# Side-chain replacements in a nanobody against an ACT domain-containing protein

The target is an ACT domain-containing protein.

Target sequence: MIIKQLSIFLENKSGRLTEVTAVLGKNNINITALSVADTSEYGILRLIVSSPEKAVELLKEAGFSVSLTNVICIVVPHKPGALYKALEIFSKENISIEYMYAFEMNGKASVIMKVTDIDSSISILKKHKLELLKANDVYTI

Starting nanobody, numbered sequentially along the chain: QLQLVESGGGLVQAGGSMRLSCAASRNIDGYEMGWHRQAPGKQRELVAKIYFFRASYADSVKGRFTISRDNTKNTVYLQMNSLKVEDTAVYYCAALDMETFERYWGQGTQVTVSS

Predicted complex (target, then binder):
Amino acid sequence: MIIKQLSIFLENKSGRLTEVTAVLGKNNINITALSVADTSEYGILRLIVSSPEKAVELLKEAGFSVSLTNVICIVVPHKPGALYKALEIFSKENISIEYMYAFEMNGKASVIMKVTDIDSSISILKKHKLELLKANDVYTI
Amino acid sequence: QLQLVESGGGLVQAGGSMRLSCAASRNIDGYEMGWHRQAPGKQRELVAKIYFFRASYADSVKGRFTISRDNTKNTVYLQMNSLKVEDTAVYYCAALDMETFERYWGQGTQVTVSS
């Protein structure tokens, strides 16, 4: 249930995102999902990739400031209001979401989430019957 | 708040050596530490950075500069050898929290390389 996300600190300079994708591509590492959180001066690139431990080492060798972040992935129907119903559970249970981003797969929304207390959050969300992806299922998409 | 104080800057002749120090106000485990510099009229640029056992360098300083850290003293060093006039800049110590990506800067120390 715990998924390893790449978190990459990017100086706000042209070509740095392209360099990251080039390193991953040259090493046959697929990107399942990505998000960029940025300011005017720097960005944080968040990636779900096929081989996260290999990817982090390759990017470190290439000189990037990179770490692995523990996240979860919930699956909701691709229907109006489905995400709202899932997020009501987070609100009811006081699960703090630091950020999230989504991708669509097989007619469903897959939502990557960084939560403050991941082990507790997984236990609560499973009790509420929310569908949580296993790490290998996310990496092999 | 992490505070960083640089020292060791000054005037040096071309071909000379100088060592900069950066004292951190607390433990630097979990931080990527680095040195940046800003020459007159130029943008601040990364010189070197270190996290755990990995260091990386700007191409302009490879083979001449060495970054190191002493976690027992919460101190980061920049050994600068074979100094050139173009190395003249204000040198800043930087820290990046590798969990939060919050960044901290020192006040800078002037390095002047004379011909």

All structures here are modeled, so read every effect on binding as a prediction rather than a measurement.

## 1. Arg54Leu

Arg54Leu, in the nanobody's CDR2, is predicted to be neutral. Arginine forms a salt bridge with Glu57 on a target helix, but also rests against the target's like-charged Lys60. Leucine keeps the packing and gives up both the attraction and the repulsion, which may roughly cancel. The starting nanobody remains the template, the best design so far, on which each mutant is built and against which it is judged.

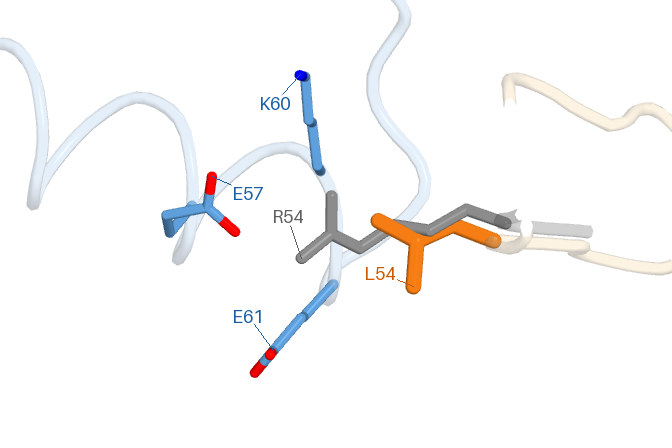
Arg54Leu, with the old side chain in gray, the new one in orange, and target Glu57, Lys60 and Glu61 in blue. Only one of the repeated predictions is pictured each time, with dashes for its possible hydrogen bonds; the text follows the consensus of the predictions, so the two can differ.

## 2. Leu96Val

In CDR3, Leu96Val is predicted to be strongly deleterious. Leucine lies against Phe9 on a target strand, whereas the mutant has no reliably modeled binding position. Valine is also hydrophobic, but may be too short to reach the ring. Leu96 stays.

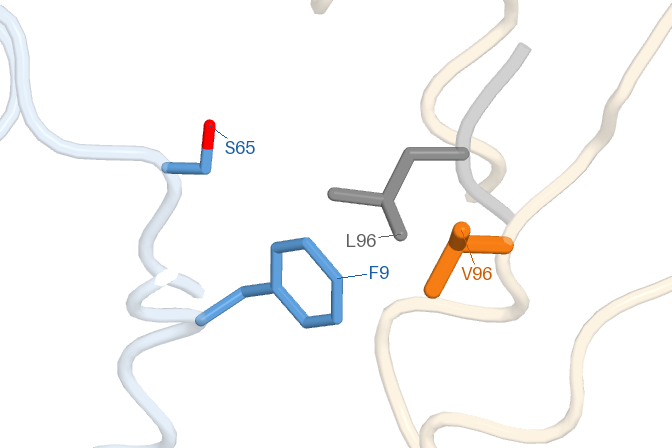
Leu96Val with target Phe9 and Ser65.

## 3. Arg54Tyr

The replacement Arg54Tyr is predicted to be beneficial. Tyrosine gives up the salt bridge to target Glu57 but packs against target Lys60 and Glu61 without charge repulsion, and the nanobody's Tyr51 now meets Lys60 too. Since leucine also removes the charge and gains nothing, the advantage probably comes from the broad ring covering more of the helix. This mutant becomes the template.

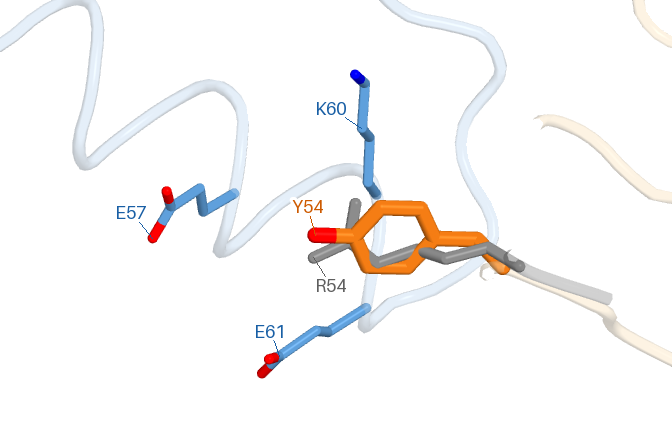
Arg54Tyr beside target Glu57, Lys60 and Glu61.

## 4. Phe101Val

Phe101Val, in CDR3, is predicted to be very harmful. The phenylalanine ring spreads across the target's strand residues Ser7, Ile8, Phe9 and Ile44. With valine, the nanobody cannot be placed with confidence, plausibly because a small side chain leaves much of this patch uncovered. The template keeps Phe101.

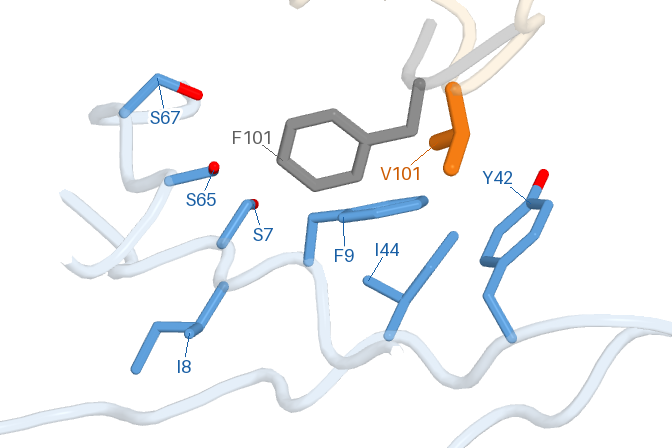
Phe101Val, overlaid on the template's pose, with target Ser7, Ile8, Phe9 and Ile44 among the residues drawn.

## 5. Ser56Gln

At CDR2 position 56, Ser56Gln is predicted to be harmless. Serine only grazes Gly63 in a target loop, while the longer glutamine settles against it. Glycine offers little surface to bury, which may be why the added contact brings no advantage. The template is unchanged.

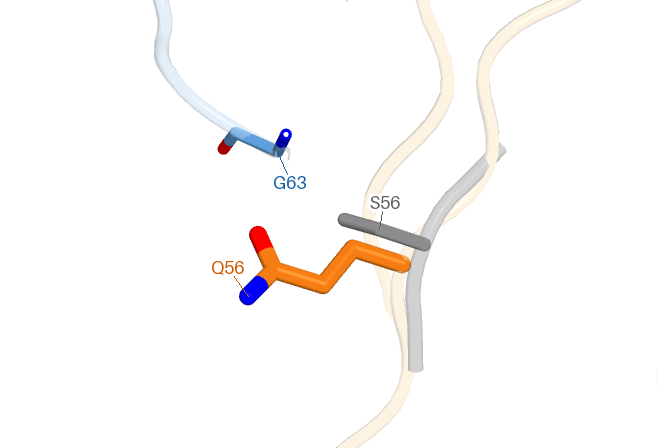
Ser56Gln next to target Gly63.

## 6. Arg103Tyr

The effect of Arg103Tyr, in CDR3, is predicted to be neutral. Tyrosine preserves arginine's packing against target Phe9 but loses the salt bridge to target Glu11, while the nanobody's Glu32 gains packing against target Ser65. Either the bridge contributes little or the altered packing makes up for it. Arg103 is retained.

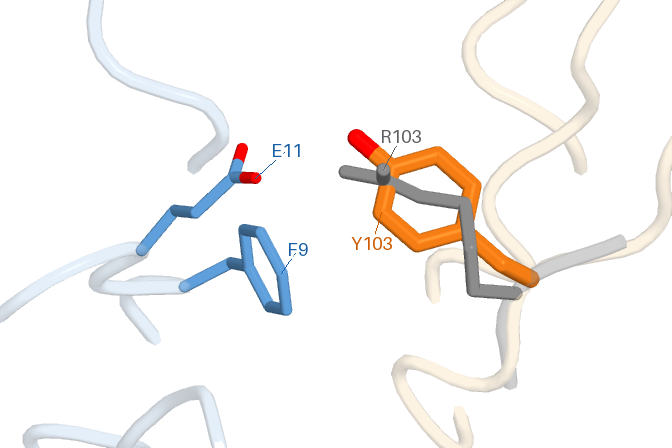
Arg103Tyr with target Phe9 and Glu11.

## 7. Glu32Thr

Glu32Thr, in CDR1, is predicted to be deleterious. Glutamate makes a hydrogen bond to Ser65 in a target loop, and the mutant yields no trustworthy model of the complex. Threonine can form hydrogen bonds too, but its hydroxyl sits close to the backbone and may not span the gap. Glu32 stays.

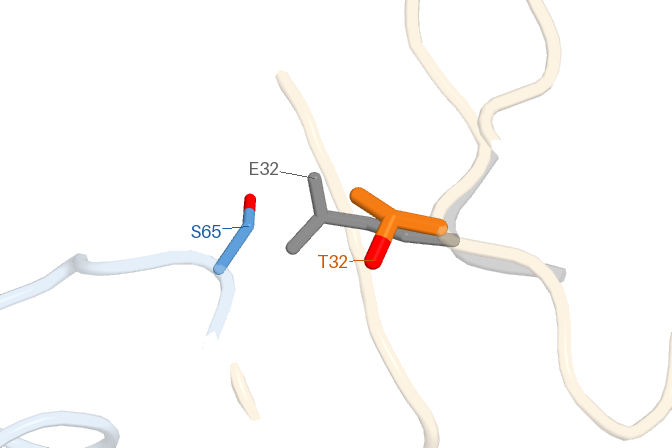
Glu32Thr near target Ser65.

## 8. Phe53Lys

In CDR2, Phe53Lys is predicted to be strongly beneficial. Neither side chain makes lasting contact with the target, so the contacts do not explain the result. Lysine may suit a solvent-facing position better or influence the loop's shape, but this is conjecture. Lys53 joins Tyr54 in the template.

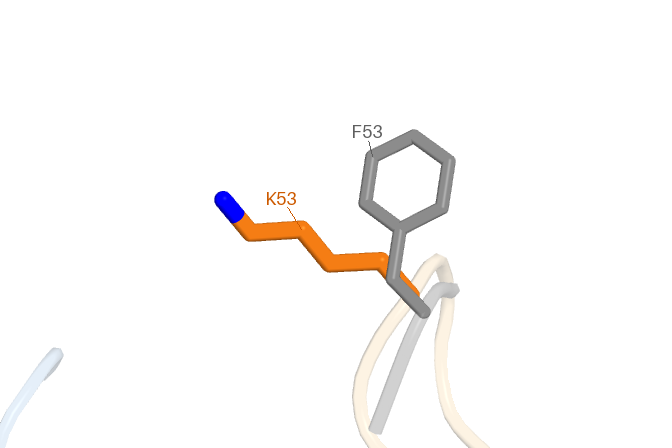
Phe53Lys, with no target residue near enough to be drawn.

## 9. Tyr54Gly

Tyr54Gly is predicted to be harmful. In the current template, tyrosine packs against target Lys60 and Glu61 and also hydrogen-bonds to target Glu57. Glycine maintains none of these contacts, which probably accounts for the setback, and it may also make the loop more flexible. The replacement is dropped.

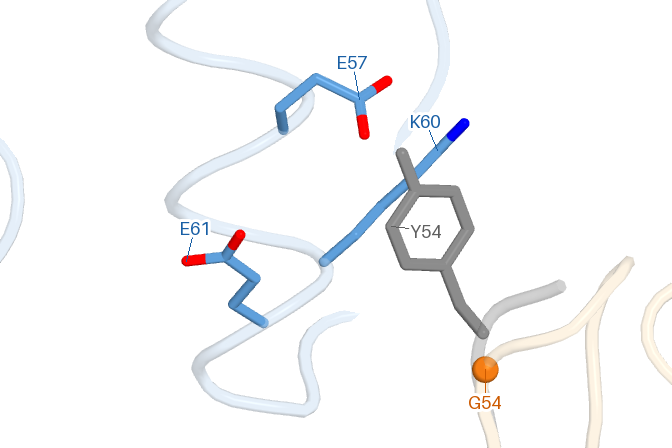
Tyr54Gly with target Glu57, Lys60 and Glu61.

## 10. Tyr54Glu

At the same position, Tyr54Glu is predicted to be severely deleterious. The tyrosine's packing and hydrogen bond disappear, and a negative charge arrives beside target Glu57. The nanobody's Lys49 is no longer close to the like-charged target Arg16, but any relief is insufficient. Glutamate costs more than glycine, suggesting that repulsion adds to the loss of the ring. Tyr54 stays.

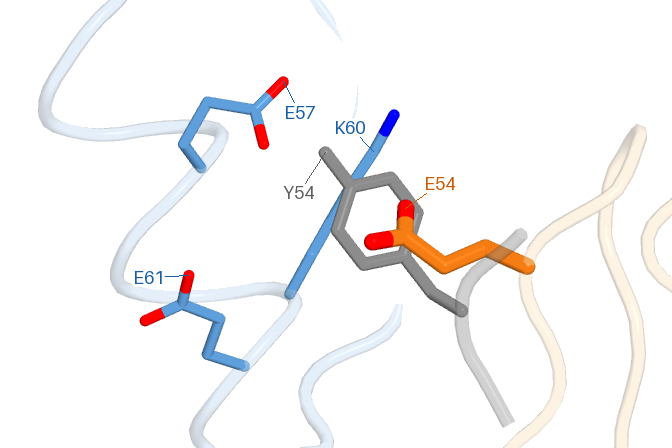
Tyr54Glu alongside target Glu57, Lys60 and Glu61.

## 11. Phe52Asp

The CDR2 replacement Phe52Asp is predicted to be helpful. Phenylalanine has no consistent partner on the target, whereas aspartate packs against target Lys60 and forms a salt bridge with it, apparently outweighing the nearby negative charge of target Glu57. Elsewhere in the nanobody, Met98 gains packing against target Ser67, and Arg103 loses its contact with target Phe9. Asp52 enters the template.

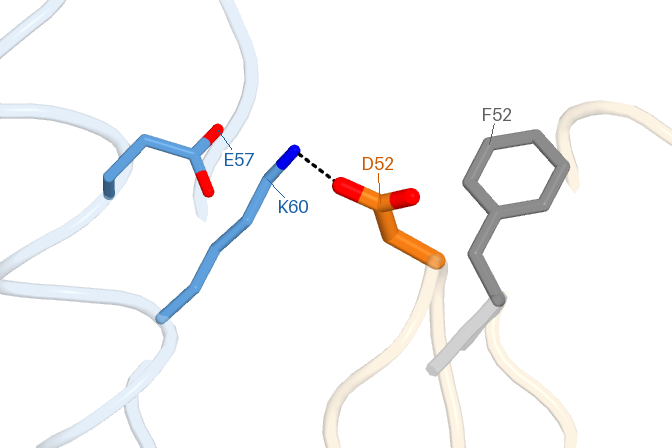
Phe52Asp beside target Glu57 and Lys60.

## 12. Asp52Gln

Asp52Gln is predicted to be neutral. Glutamine trades the salt bridge and packing at target Lys60 for a hydrogen bond to the same residue, and it avoids repulsion from target Glu57. What seems to matter is a polar partner for that lysine, whether charged or not. The template keeps Asp52.

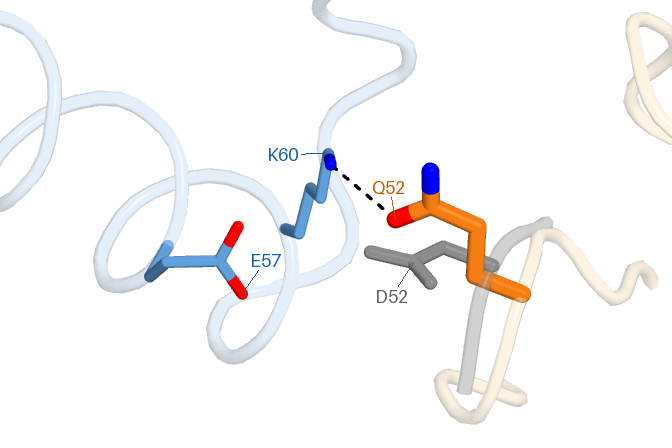
Asp52Gln with target Glu57 and Lys60.

## 13. Glu32Leu

Back in CDR1, Glu32Leu is predicted to be highly harmful. Leucine touches target Phe9 and Ser65 but cannot keep glutamate's hydrogen bond to the serine. Hydrogen bonds also vanish between nanobody Lys49 and the target's Gly63 backbone, and between nanobody Tyr54 and target Glu57.

In exchange, nanobody Phe101 gains a backbone hydrogen bond to target Tyr42, and nanobody Asp52 no longer sits near target Glu57. Together with the threonine result, this suggests that position 32 needs both reach and polarity. Glu32 is retained.

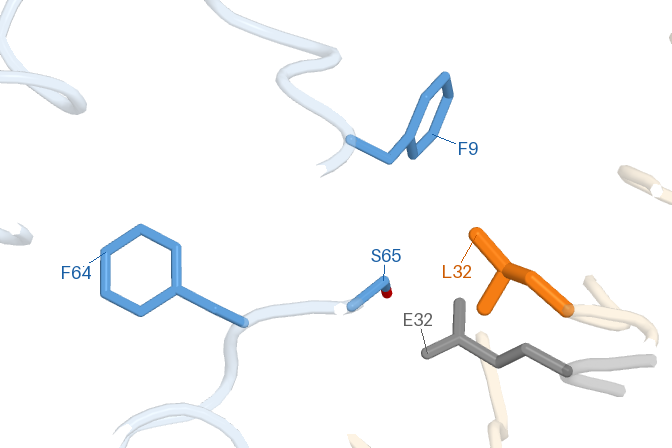
Glu32Leu among target Phe9, Phe64 and Ser65.

## 14. Leu96Phe

Leu96Phe is predicted to be deleterious. The ring reaches target Tyr42 as well as Phe9, but the nanobody shifts on the target. Its Glu32 now meets target Phe9 and approaches the like-charged Glu11, and its Tyr51 meets target Ser65. Meanwhile, its Lys49 and Tyr54 lose their hydrogen bonds to target Ser65 and Glu57, respectively, and its Phe101 leaves target Ile8.

With valine apparently too small and phenylalanine too bulky, leucine seems to fit this space best, and it stays.

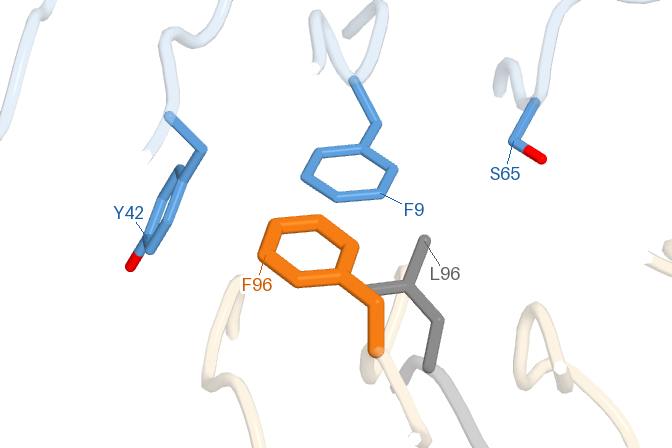
Leu96Phe with target Phe9, Tyr42 and Ser65.

## 15. Ser56Asp

The replacement Ser56Asp is predicted to be harmless. Like glutamine, aspartate makes fuller contact with target Gly63 than serine does, to no evident advantage. The position appears indifferent among these polar side chains, so the template keeps Ser56.

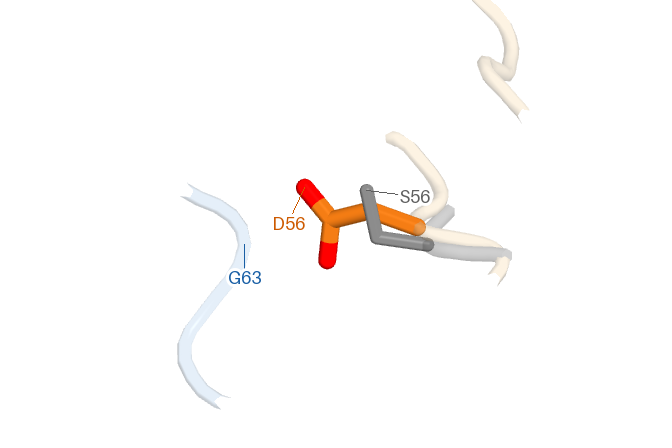
Ser56Asp next to target Gly63.

## 16. Arg103Lys

For Arg103Lys, the effect is predicted to be neutral. Both side chains form a salt bridge with target Glu11, so little changes. Because tyrosine is also tolerated here in an earlier template, this does not show that the positive charge is required. Arg103 remains.

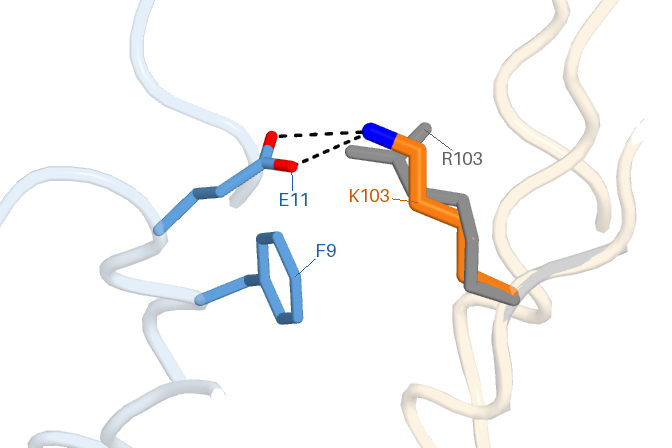
Arg103Lys near target Phe9 and Glu11.

## 17. Glu102Thr

Glu102Thr, in CDR3, is predicted to be harmless. Neither glutamate nor threonine engages the target consistently, which fits the lack of an effect, even next door to the nanobody's Phe101. The replacement is not carried forward.

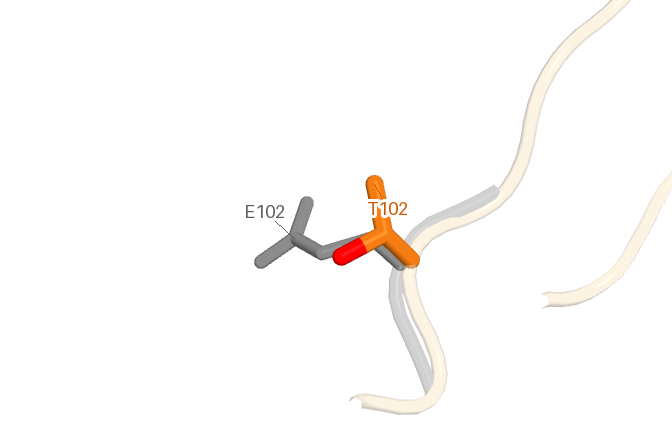
Glu102Thr, with no target residue close enough to show.

## The resulting design

The best design overall is Phe52Asp + Phe53Lys + Arg54Tyr. It is predicted to bind far better than the starting nanobody, and its interface is modeled with confidence.

Final sequence: QLQLVESGGGLVQAGGSMRLSCAASRNIDGYEMGWHRQAPGKQRELVAKIYDKYASYADSVKGRFTISRDNTKNTVYLQMNSLKVEDTAVYYCAALDMETFERYWGQGTQVTVSS

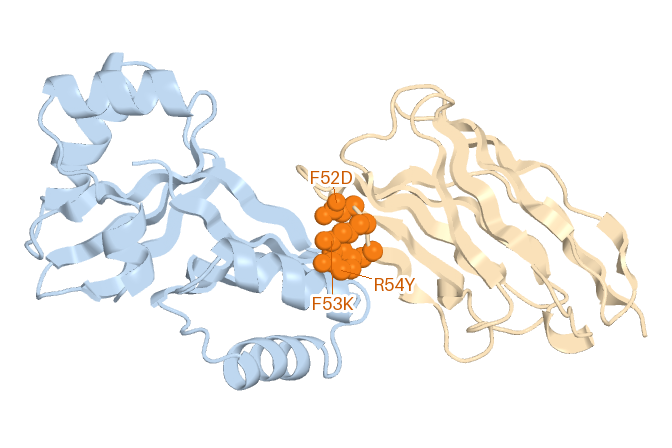
The whole final complex, with the target in pale blue, the nanobody in pale orange, and the side chains that differ from the start as orange spheres.

## What this target wants from a binder

On the target's strands, the predictions favor well-fitted hydrophobic side chains from CDR3: a large ring at 101 over target Ser7, Ile8, Phe9 and Ile44, and a mid-sized leucine at 96 against target Phe9. At target Ser65, they favor a long hydrogen-bonding partner, the nanobody's Glu32. Nanobody Lys49 bonds to target Gly63 and Ser65, and nanobody Met98 lies along target Ser65 to Ser67, though no mutant tests either.

At the target's helix, the predictions favor tyrosine at nanobody position 54 and a polar partner for target Lys60 at 52, either aspartate or glutamine. They strongly prefer lysine to phenylalanine at 53, for reasons the contacts do not reveal. Nanobody positions 56, 102 and 103 tolerate the replacements tried.

The changes they advise against in the binder are shrinking 96 or 101, enlarging 96, placing a short or nonpolar side chain at 32, and stripping the side chain from 54 or, worse, making it acidic.